# Side-chain changes in a minibinder designed against YjcQ

Target, the YjcQ protein from Eubacteriales (possibly a single domain of it): MSKDDIEVIEYKILKYLYESIKAGHRAALSEVAWHCELFDITRDYWLYIMHDLIERELVSGLKYVDAKDMESVLKVGTFAITQVGREYLKENNLMQKVKSLLGEAFKITLGGVIGRL

Starting binder, 93 residues: QRRPRFRAVVFDPTDDDRRLQTPDDVELLYVNEILTVRIGGETFEMADAAALTSDGVHLRVGDVEYVLLRHGDTFVLLEAADLERWRERVRRQ

Computed backbone of the complex, before any changes:
């Protein structure tokens, strides 16, 4: 399991969103964008991952945009982990494996300099 | 009787401020390739806004539909009802 495997990236996003809810922090899309503090991956890979999260309903408040010559993600509401996402984060075997591999070295800092308008 | 005025918000993301706030309670902010748009109490974020086209994306706030699109190096926000009028005006320039 490598640092940029989809399961690792998904864990980091879902965990970030879960910690955000617990702290009363409204997560911005930029805080988990493809060049964020949690990971540094390509835009197209990030879009693939975000599409997976949206289709599996692990997150809410996002819309996947797939139009002629344009593919992207739009935040249209409160960006948050869903109940299904929390269950996935806590109970899924791959998510538990990622949690174990990252260990205590993985720490989340909420908010950053630019969070929202 | 007056015809409705054409109201497009034009935002140049290369501006040093990278932010626009209008008197009509609209704000735009461009950071980390994400365009944030606030219209009244509603906030939208468009990832990789440089990929926006002249077809744009639609944003709904209550009963009003907006279009967020790219024209040249600028972002344009306007009510969907004004889109064809705006496009006609741009073609004349």
């Amino acid at each position: 399991m490598s640092k940029d495997d989809i399961e690792v990236i998904e864990y980091k996003i879902l965990k970030y969103l879960y910690e955000s809810i617990k702290a009363g922090h409204r997560a911005a899309l930029s805080e988990v964008a493809w060049h964020c503090e949690l990971f540094d991956i390509t835009r197209d890979y990030w879009l693939y991952i975000m599409h997976d999260l949206i289709e599996r309903e692990l997150v809410s408040g996002l819309k996947y945009v797939d139009a002629k010559d344009m593919e992207s993600v739009l935040k249209v509401g409160t960006f948050a982990i869903t109940q299904v996402g929390r269950e996935y984060l806590k109970e899924n075997n791959l998510m538990q494996k990622v949690k174990s591999l990252l260990g205590e070295a993985f720490k989340i800092t909420l908010g950053g300099v630019i969070g929202r308008l | 009787q007056r015809r409705p005025r054409f109201r497009a918000v034009v935002f140049d993301p290369t501006d040093d401020d990278r932010r626009l706030q209008t008197p009509d309670d609209v704000e735009l902010l461009y950071v980390n390739e994400i365009l944030t748009v606030r219209i009244g109490g509603e906030t939208f974020e468009m990832a990789d806004a440089a990929a926006l086209t002249s077809d744009g994306v639609h944003l709904r706030v209550g009963d009003v539909e907006y279009v967020l699109l790219r024209h040249g190096d600028t972002f344009v926000l306007l009510e969907a009802a004004d889109l064809e009028r705006w496009r006609e005006r741009v073609r004349r320039q």

The site centers on a target strand running from M70 to K75, flanked by V65, V76 and a largely helical region bearing L29, W34, R43 and W46. Binder strand 5 pairs with this strand through backbone hydrogen bonds, while strands 4 and 6 and the loop after strand 5 touch the surrounding surface. All structures are computed, and every gain or loss in binding reflects a model's assessment of the interface rather than a measurement.

Each mutant is made from the running best, initially the starting binder, and compared with it. Changes always refer to binder residues.

## 1. T36→W

T36→W, in strand 4, is predicted to be deleterious. The threonine has no persistent target contact, whereas the tryptophan reaches target I114 and L117. Binder I34 meanwhile loses target L29, so accommodating the large ring may come at the expense of existing packing.

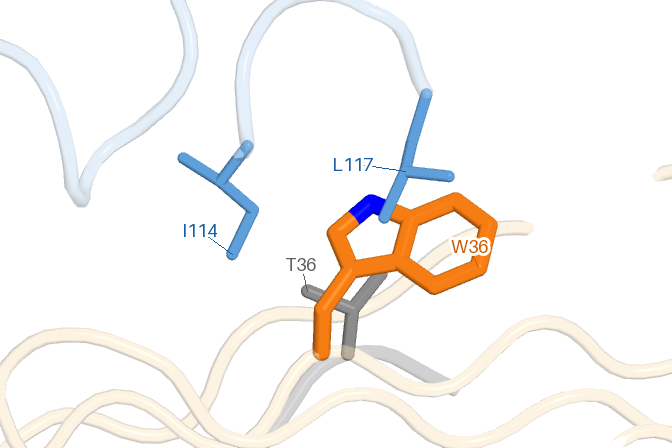
T36→W beside target I114 and L117, with the old side chain in gray, the new one in orange and target residues in blue. In every panel, a dashed line is a polar contact in that particular model; the description keeps to bonds found in a majority of the models.

## 2. E45→R

With E45→R, in strand 5, the modelled interface deteriorates sharply. The glutamate lies against target A28, L29 and K75, hydrogen-bonds to the L29 backbone and forms a salt bridge with K75, with which it also pairs backbone to backbone. The mutant cannot be placed reliably. Arginine probably fails because it brings positive charge to the lysine and lacks the carboxylate's ability to accept hydrogen bonds.

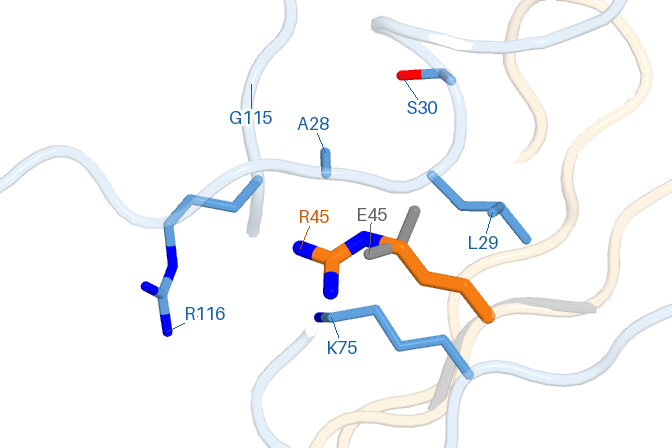
E45→R laid onto the earlier design's pose, near target A28, L29 and K75.

## 3. D48→A/L52→Q/L59→R

D48→A/L52→Q/L59→R is strongly disfavored by the calculation. In the running best, loop residues D48 and L52 provide a salt bridge to target R43 and nonpolar contact with target M70, respectively, and L59 in strand 6 rests on target L74. The mutant, which has no dependable pose, removes the acid and makes both greasy side chains polar. Any of these changes could be responsible.

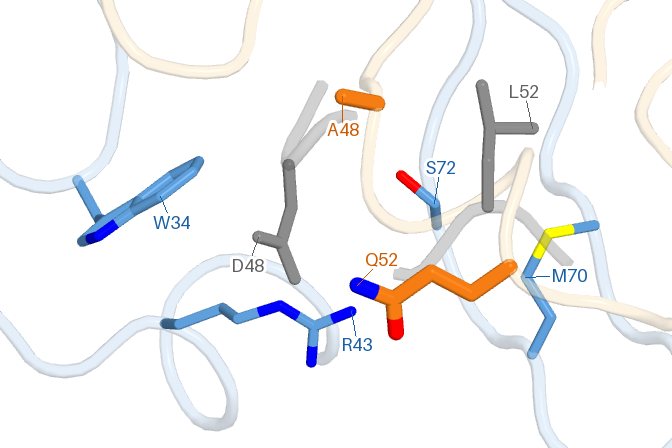
D48→A and L52→Q laid onto the earlier design's pose, near target R43 and M70.

## 4. L59→A

L59→A gives a predicted loss. Alanine still touches target L74, but presumably covers it less well than leucine. Elsewhere, binder N32 gains a hydrogen bond to the target S30 backbone and binder I34 reaches target A33, while binder A47 loses its packing against target V73. The new contacts apparently do not compensate.

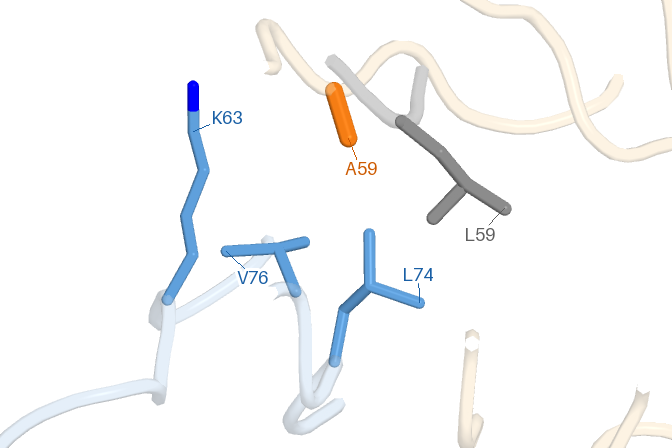
L59→A near target K63, L74 and V76, with the old binder laid onto the new pose.

## 5. E33→L

The E33→L mutant, altered in strand 4, is expected to be a much weaker binder. Both glutamate and leucine lie against target W34, so the contacts alone do not explain the loss. Leucine ordinarily suits an aromatic neighbor, which suggests that the glutamate's charge or shape contributes something beyond packing.

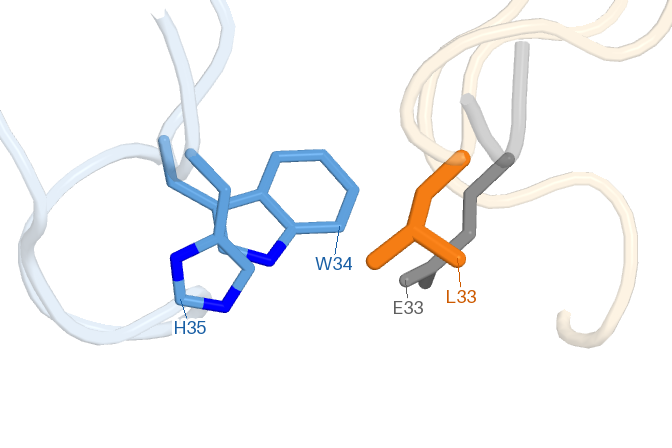
E33→L beside target W34 and H35.

## 6. F44→L

F44→L, in strand 5, produces a large predicted loss. The phenylalanine sits against target V76, next to the paired stretch of backbone, and no reliable complex emerges with leucine. Since leucine is also hydrophobic, the ring's size or flat face may be what matters.

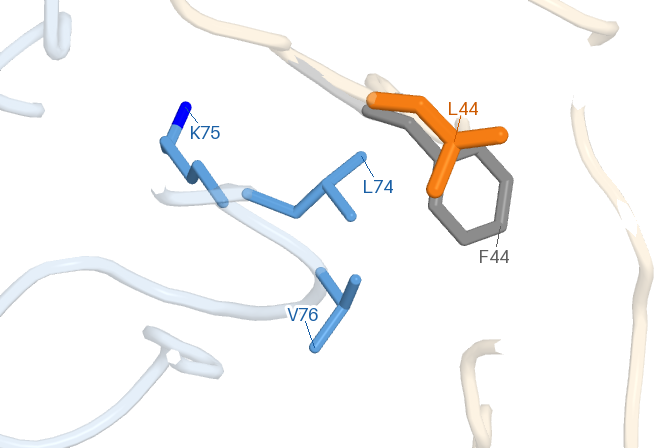
F44→L near target L74, K75 and V76.

## 7. F44→V

The calculation strongly disfavors F44→V. Valine suits β-strands but has less reach toward target V76, and the binder's placement again becomes uncertain. Both aliphatic replacements point to a need for the larger ring, whether to cover V76 or to support the binder's own sheet.

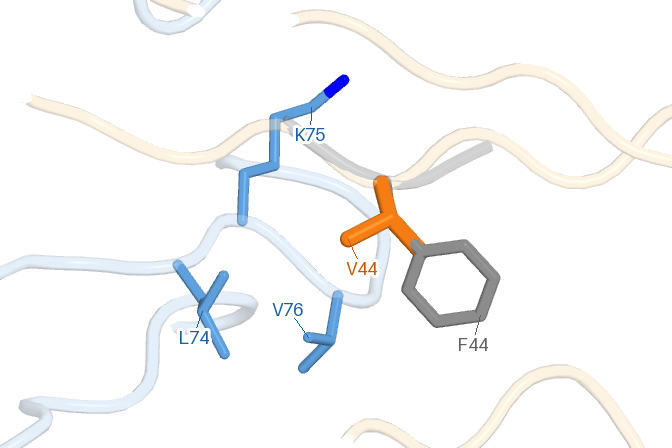
F44→V near target L74, K75 and V76.

## 8. D48→N

With D48→N, in the loop after strand 5, the modelled interface improves. Asparagine gives up the salt bridge to target R43 but stays against that residue and adds a hydrogen bond to the backbone of target E71. Unlike a carboxylate, its amide can donate to a backbone carbonyl, which plausibly accounts for the gain. Packing of binder I34 against target L29 and of binder A47 against target V73 is lost, yet the mutant becomes the running best.

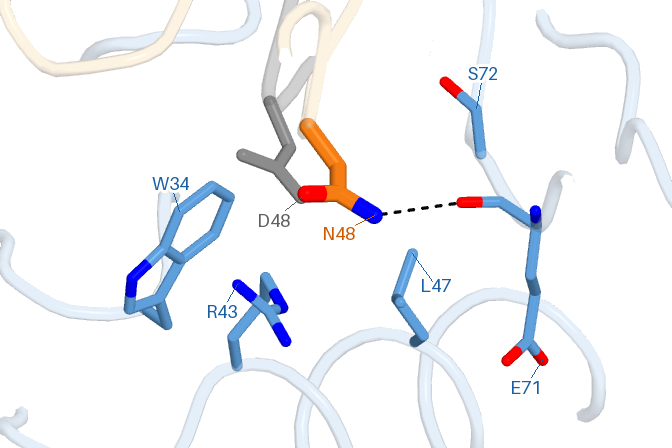
D48→N near target R43, E71 and S72.

## 9. I39→V

I39→V, in strand 4, is predicted to be neutral. Neither residue makes lasting contact with the target, and both are β-branched and hydrophobic, so little is likely to be disturbed. The running best keeps I39.

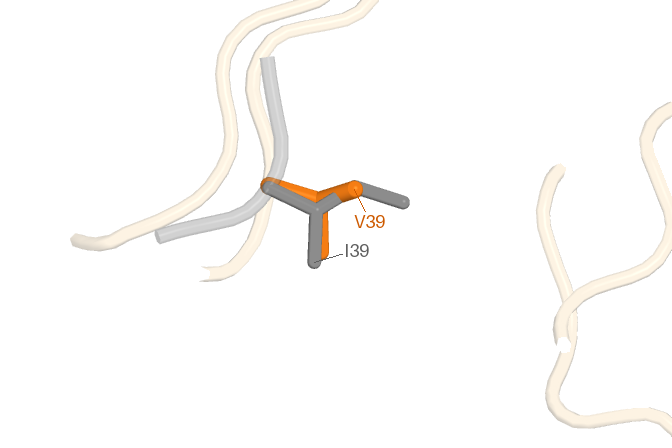
I39→V, with no target residue close enough to be drawn.

## 10. E33→G

The modelled interface deteriorates with E33→G. Where glutamate lies against target W34, glycine only grazes it. Losing the side chain removes both packing and charge and may loosen the strand, although the predicted penalty is smaller than that seen earlier for leucine.

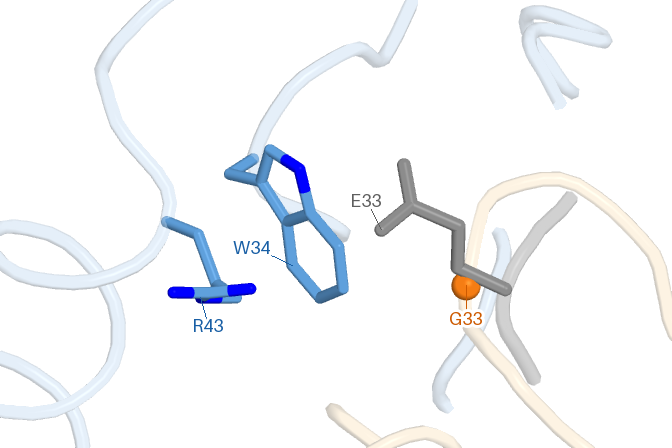
E33→G near target W34 and R43.

## 11. A47→I

A47→I, in strand 5, is predicted to be highly deleterious. The alanine nestles against target W46, and its backbone hydrogen-bonds to target S72 and V73. The isoleucine mutant has no well-defined pose. A branched side chain probably does not fit in this space without prying the paired strands apart.

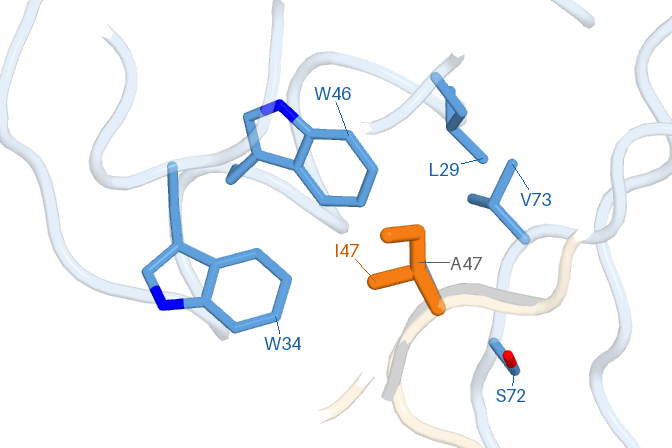
A47→I among target L29, W34, W46, S72 and V73.

## 12. T53→L

T53→L, in the loop between strands 5 and 6, is disfavored by the calculation. Threonine only brushes target D69 and M70, while leucine makes fuller contact with M70. Binder V57, however, loses its own contact with that methionine, so the leucine may be displacing useful packing rather than adding to it.

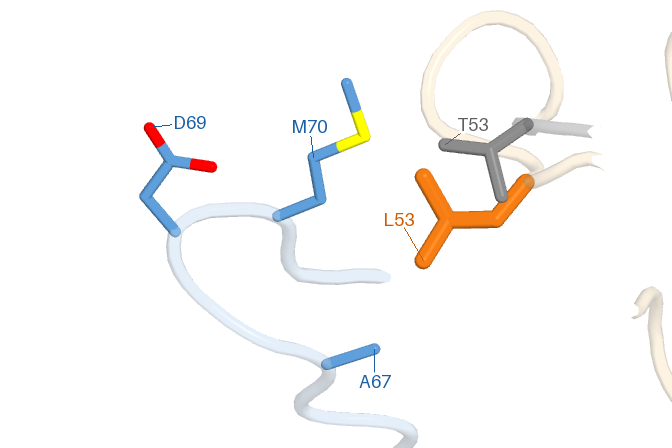
T53→L near target A67, D69 and M70.

## 13. A47→L/A51→I/G56→I

A much weaker binder is expected from A47→L/A51→I/G56→I. All three changes add bulk: A47 abuts target W46, loop residue A51 skims target D69, M70 and E71, and loop residue G56 skims M70. The model finds no convincing arrangement for the mutant. Crowding at position 47 would agree with mutant 11, but the loop changes could also contribute.

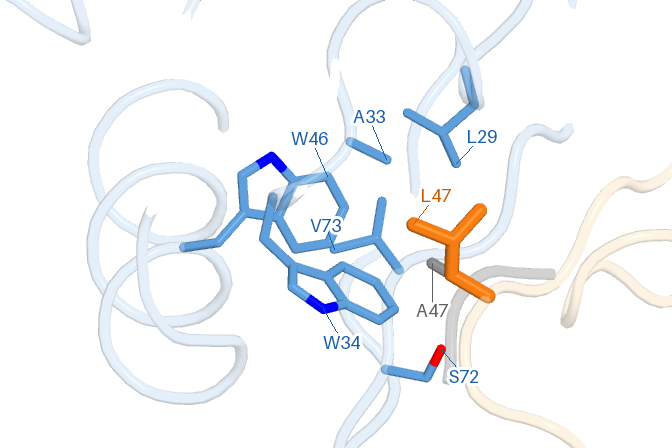
A47→L among target L29, W34, W46, S72 and V73.

## 14. E33→K/M46→I/N48→D

E33→K/M46→I/N48→D leads to a large predicted loss. It reverses the charge beside target W34, puts a β-branched residue where the strand 5 methionine meets target S72 and L74, and removes the amide that bonds to the target E71 backbone. No trustworthy pose remains. Earlier mutants cast suspicion on positions 33 and 48, and the effect of isoleucine cannot be separated from theirs.

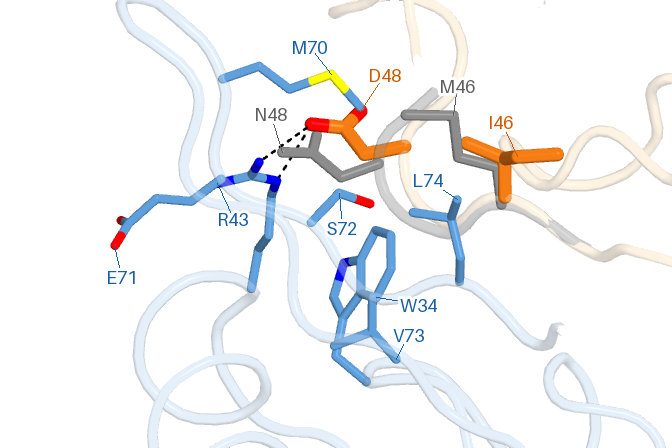
N48→D and M46→I near target R43, E71, S72 and L74.

## 15. E45→Q/M46→W/T53→H

The modelled interface deteriorates severely with E45→Q/M46→W/T53→H. Glutamine cannot form the salt bridge to target K75, tryptophan needs more room than methionine beside target S72 and L74, and histidine adds a ring near target D69 and M70. The mutant's placement is unresolved. Loss of the acid would fit mutant 2, though no single change can be blamed.

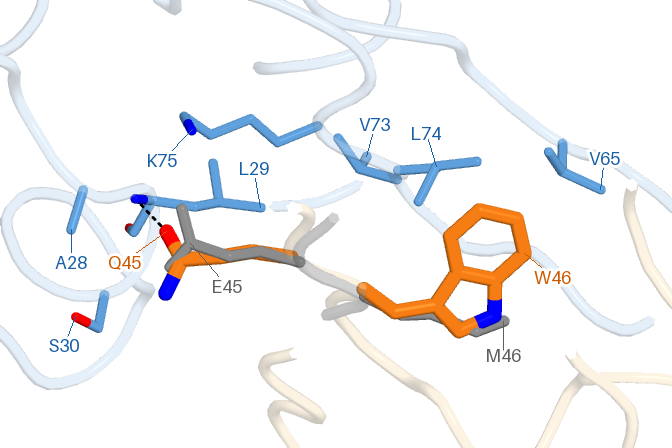
E45→Q and M46→W near target A28, L29, L74 and K75.

## 16. E33→M

E33→M is predicted to be deleterious. Methionine is unbranched like glutamate and preserves the contact with target W34. Taken with the leucine and glycine mutants, this suggests that the carboxylate itself is useful, perhaps through attraction to nearby target R43.

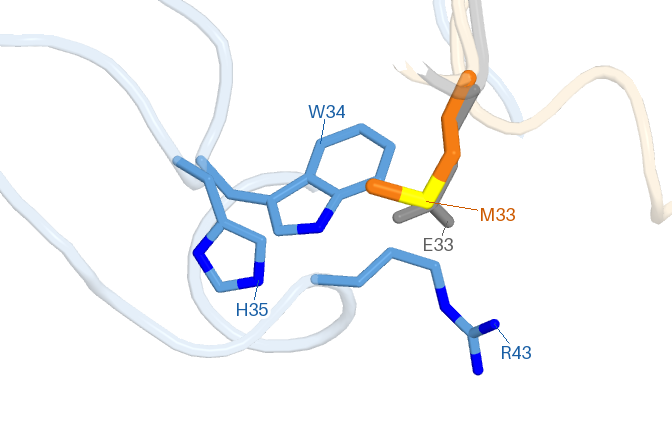
E33→M near target W34, H35 and R43.

## 17. F6→P/T14→A/E33→G

The F6→P/T14→A/E33→G mutant is expected to bind more weakly. Loop positions 6 and 14 make no sustained target contact before or after, while G33 no longer holds onto target W34. The outcome resembles that of E33→G alone, so the other changes offer no evident rescue.

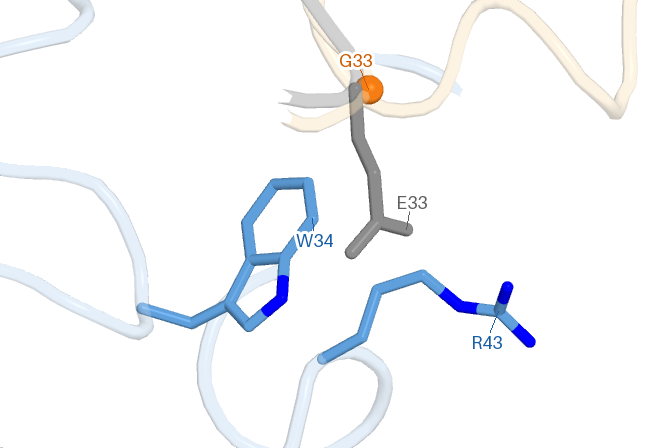
E33→G near target W34 and R43.

## 18. N32→D/M46→L/D73→R

N32→D/M46→L/D73→R is predicted to be beneficial. In strand 5, methionine contacts target S72 and L74, whereas leucine contacts M70 and L74, a nonpolar pair that should suit it. Loop position 32 goes from no regular contact to a glancing one with target W34, and loop position 73 remains off the interface. Better packing at position 46 is a plausible cause, but none of the changes is tested alone. All three are carried forward.

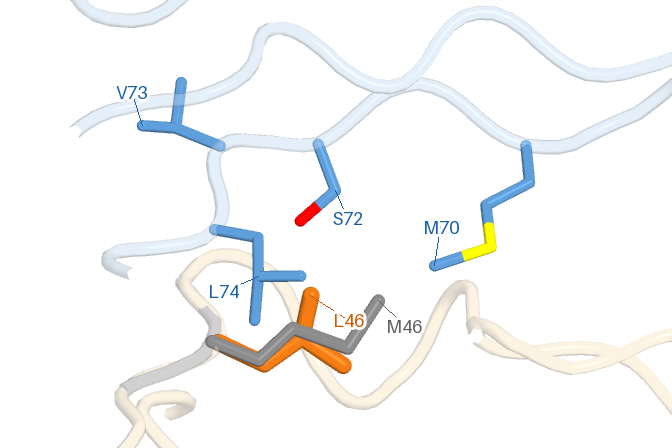
M46→L among target M70, S72, V73 and L74.

## The final design

The best design overall is mutant 18, which carries N32→D/M46→L/D48→N/D73→R relative to the start.

Final sequence: QRRPRFRAVVFDPTDDDRRLQTPDDVELLYVDEILTVRIGGETFELANAAALTSDGVHLRVGDVEYVLLRHGRTFVLLEAADLERWRERVRRQ

It is strongly favored over the starting binder by the calculation, and its interface is modelled with confidence. Binder E33 now forms a salt bridge with target R43, and binder N48 hydrogen-bonds to both R43 and the E71 backbone. Binder E27, L29 and T36 also contact target L117, with L29 extending to G115 and R116.

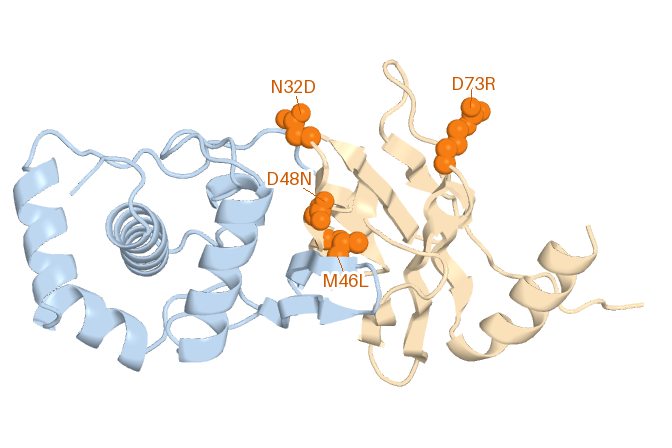
The whole final complex, with the target in pale blue, the binder in pale orange and side chains that differ from the start as orange spheres.

## What the predictions favor

This target appears to want a binder strand paired with its S72–K75 backbone, with closely fitted side chains along it. On the binder, the predictions favor an aromatic ring at position 44 against target V76, a glutamate at 45 for target K75 and the L29 backbone, and a small alanine at 47 against target W46. Asparagine is preferred to aspartate at 48, where it can bridge target R43 and the E71 backbone, and glutamate is preferred to every replacement tried at 33, beside target W34 and R43.

Nonpolar binder residues at 46, 52, 57 and 59 cover target V65, M70 and L74. Leucine is favored over alanine at 59, while its benefit at 46 is supported only in combination.

The calculations argue against removing the acids at 33 and 45, shrinking 44 or 59, and enlarging 47. They also discourage tryptophan at 36 and leucine at 53, where new hydrophobic contacts coincide with the loss of existing ones.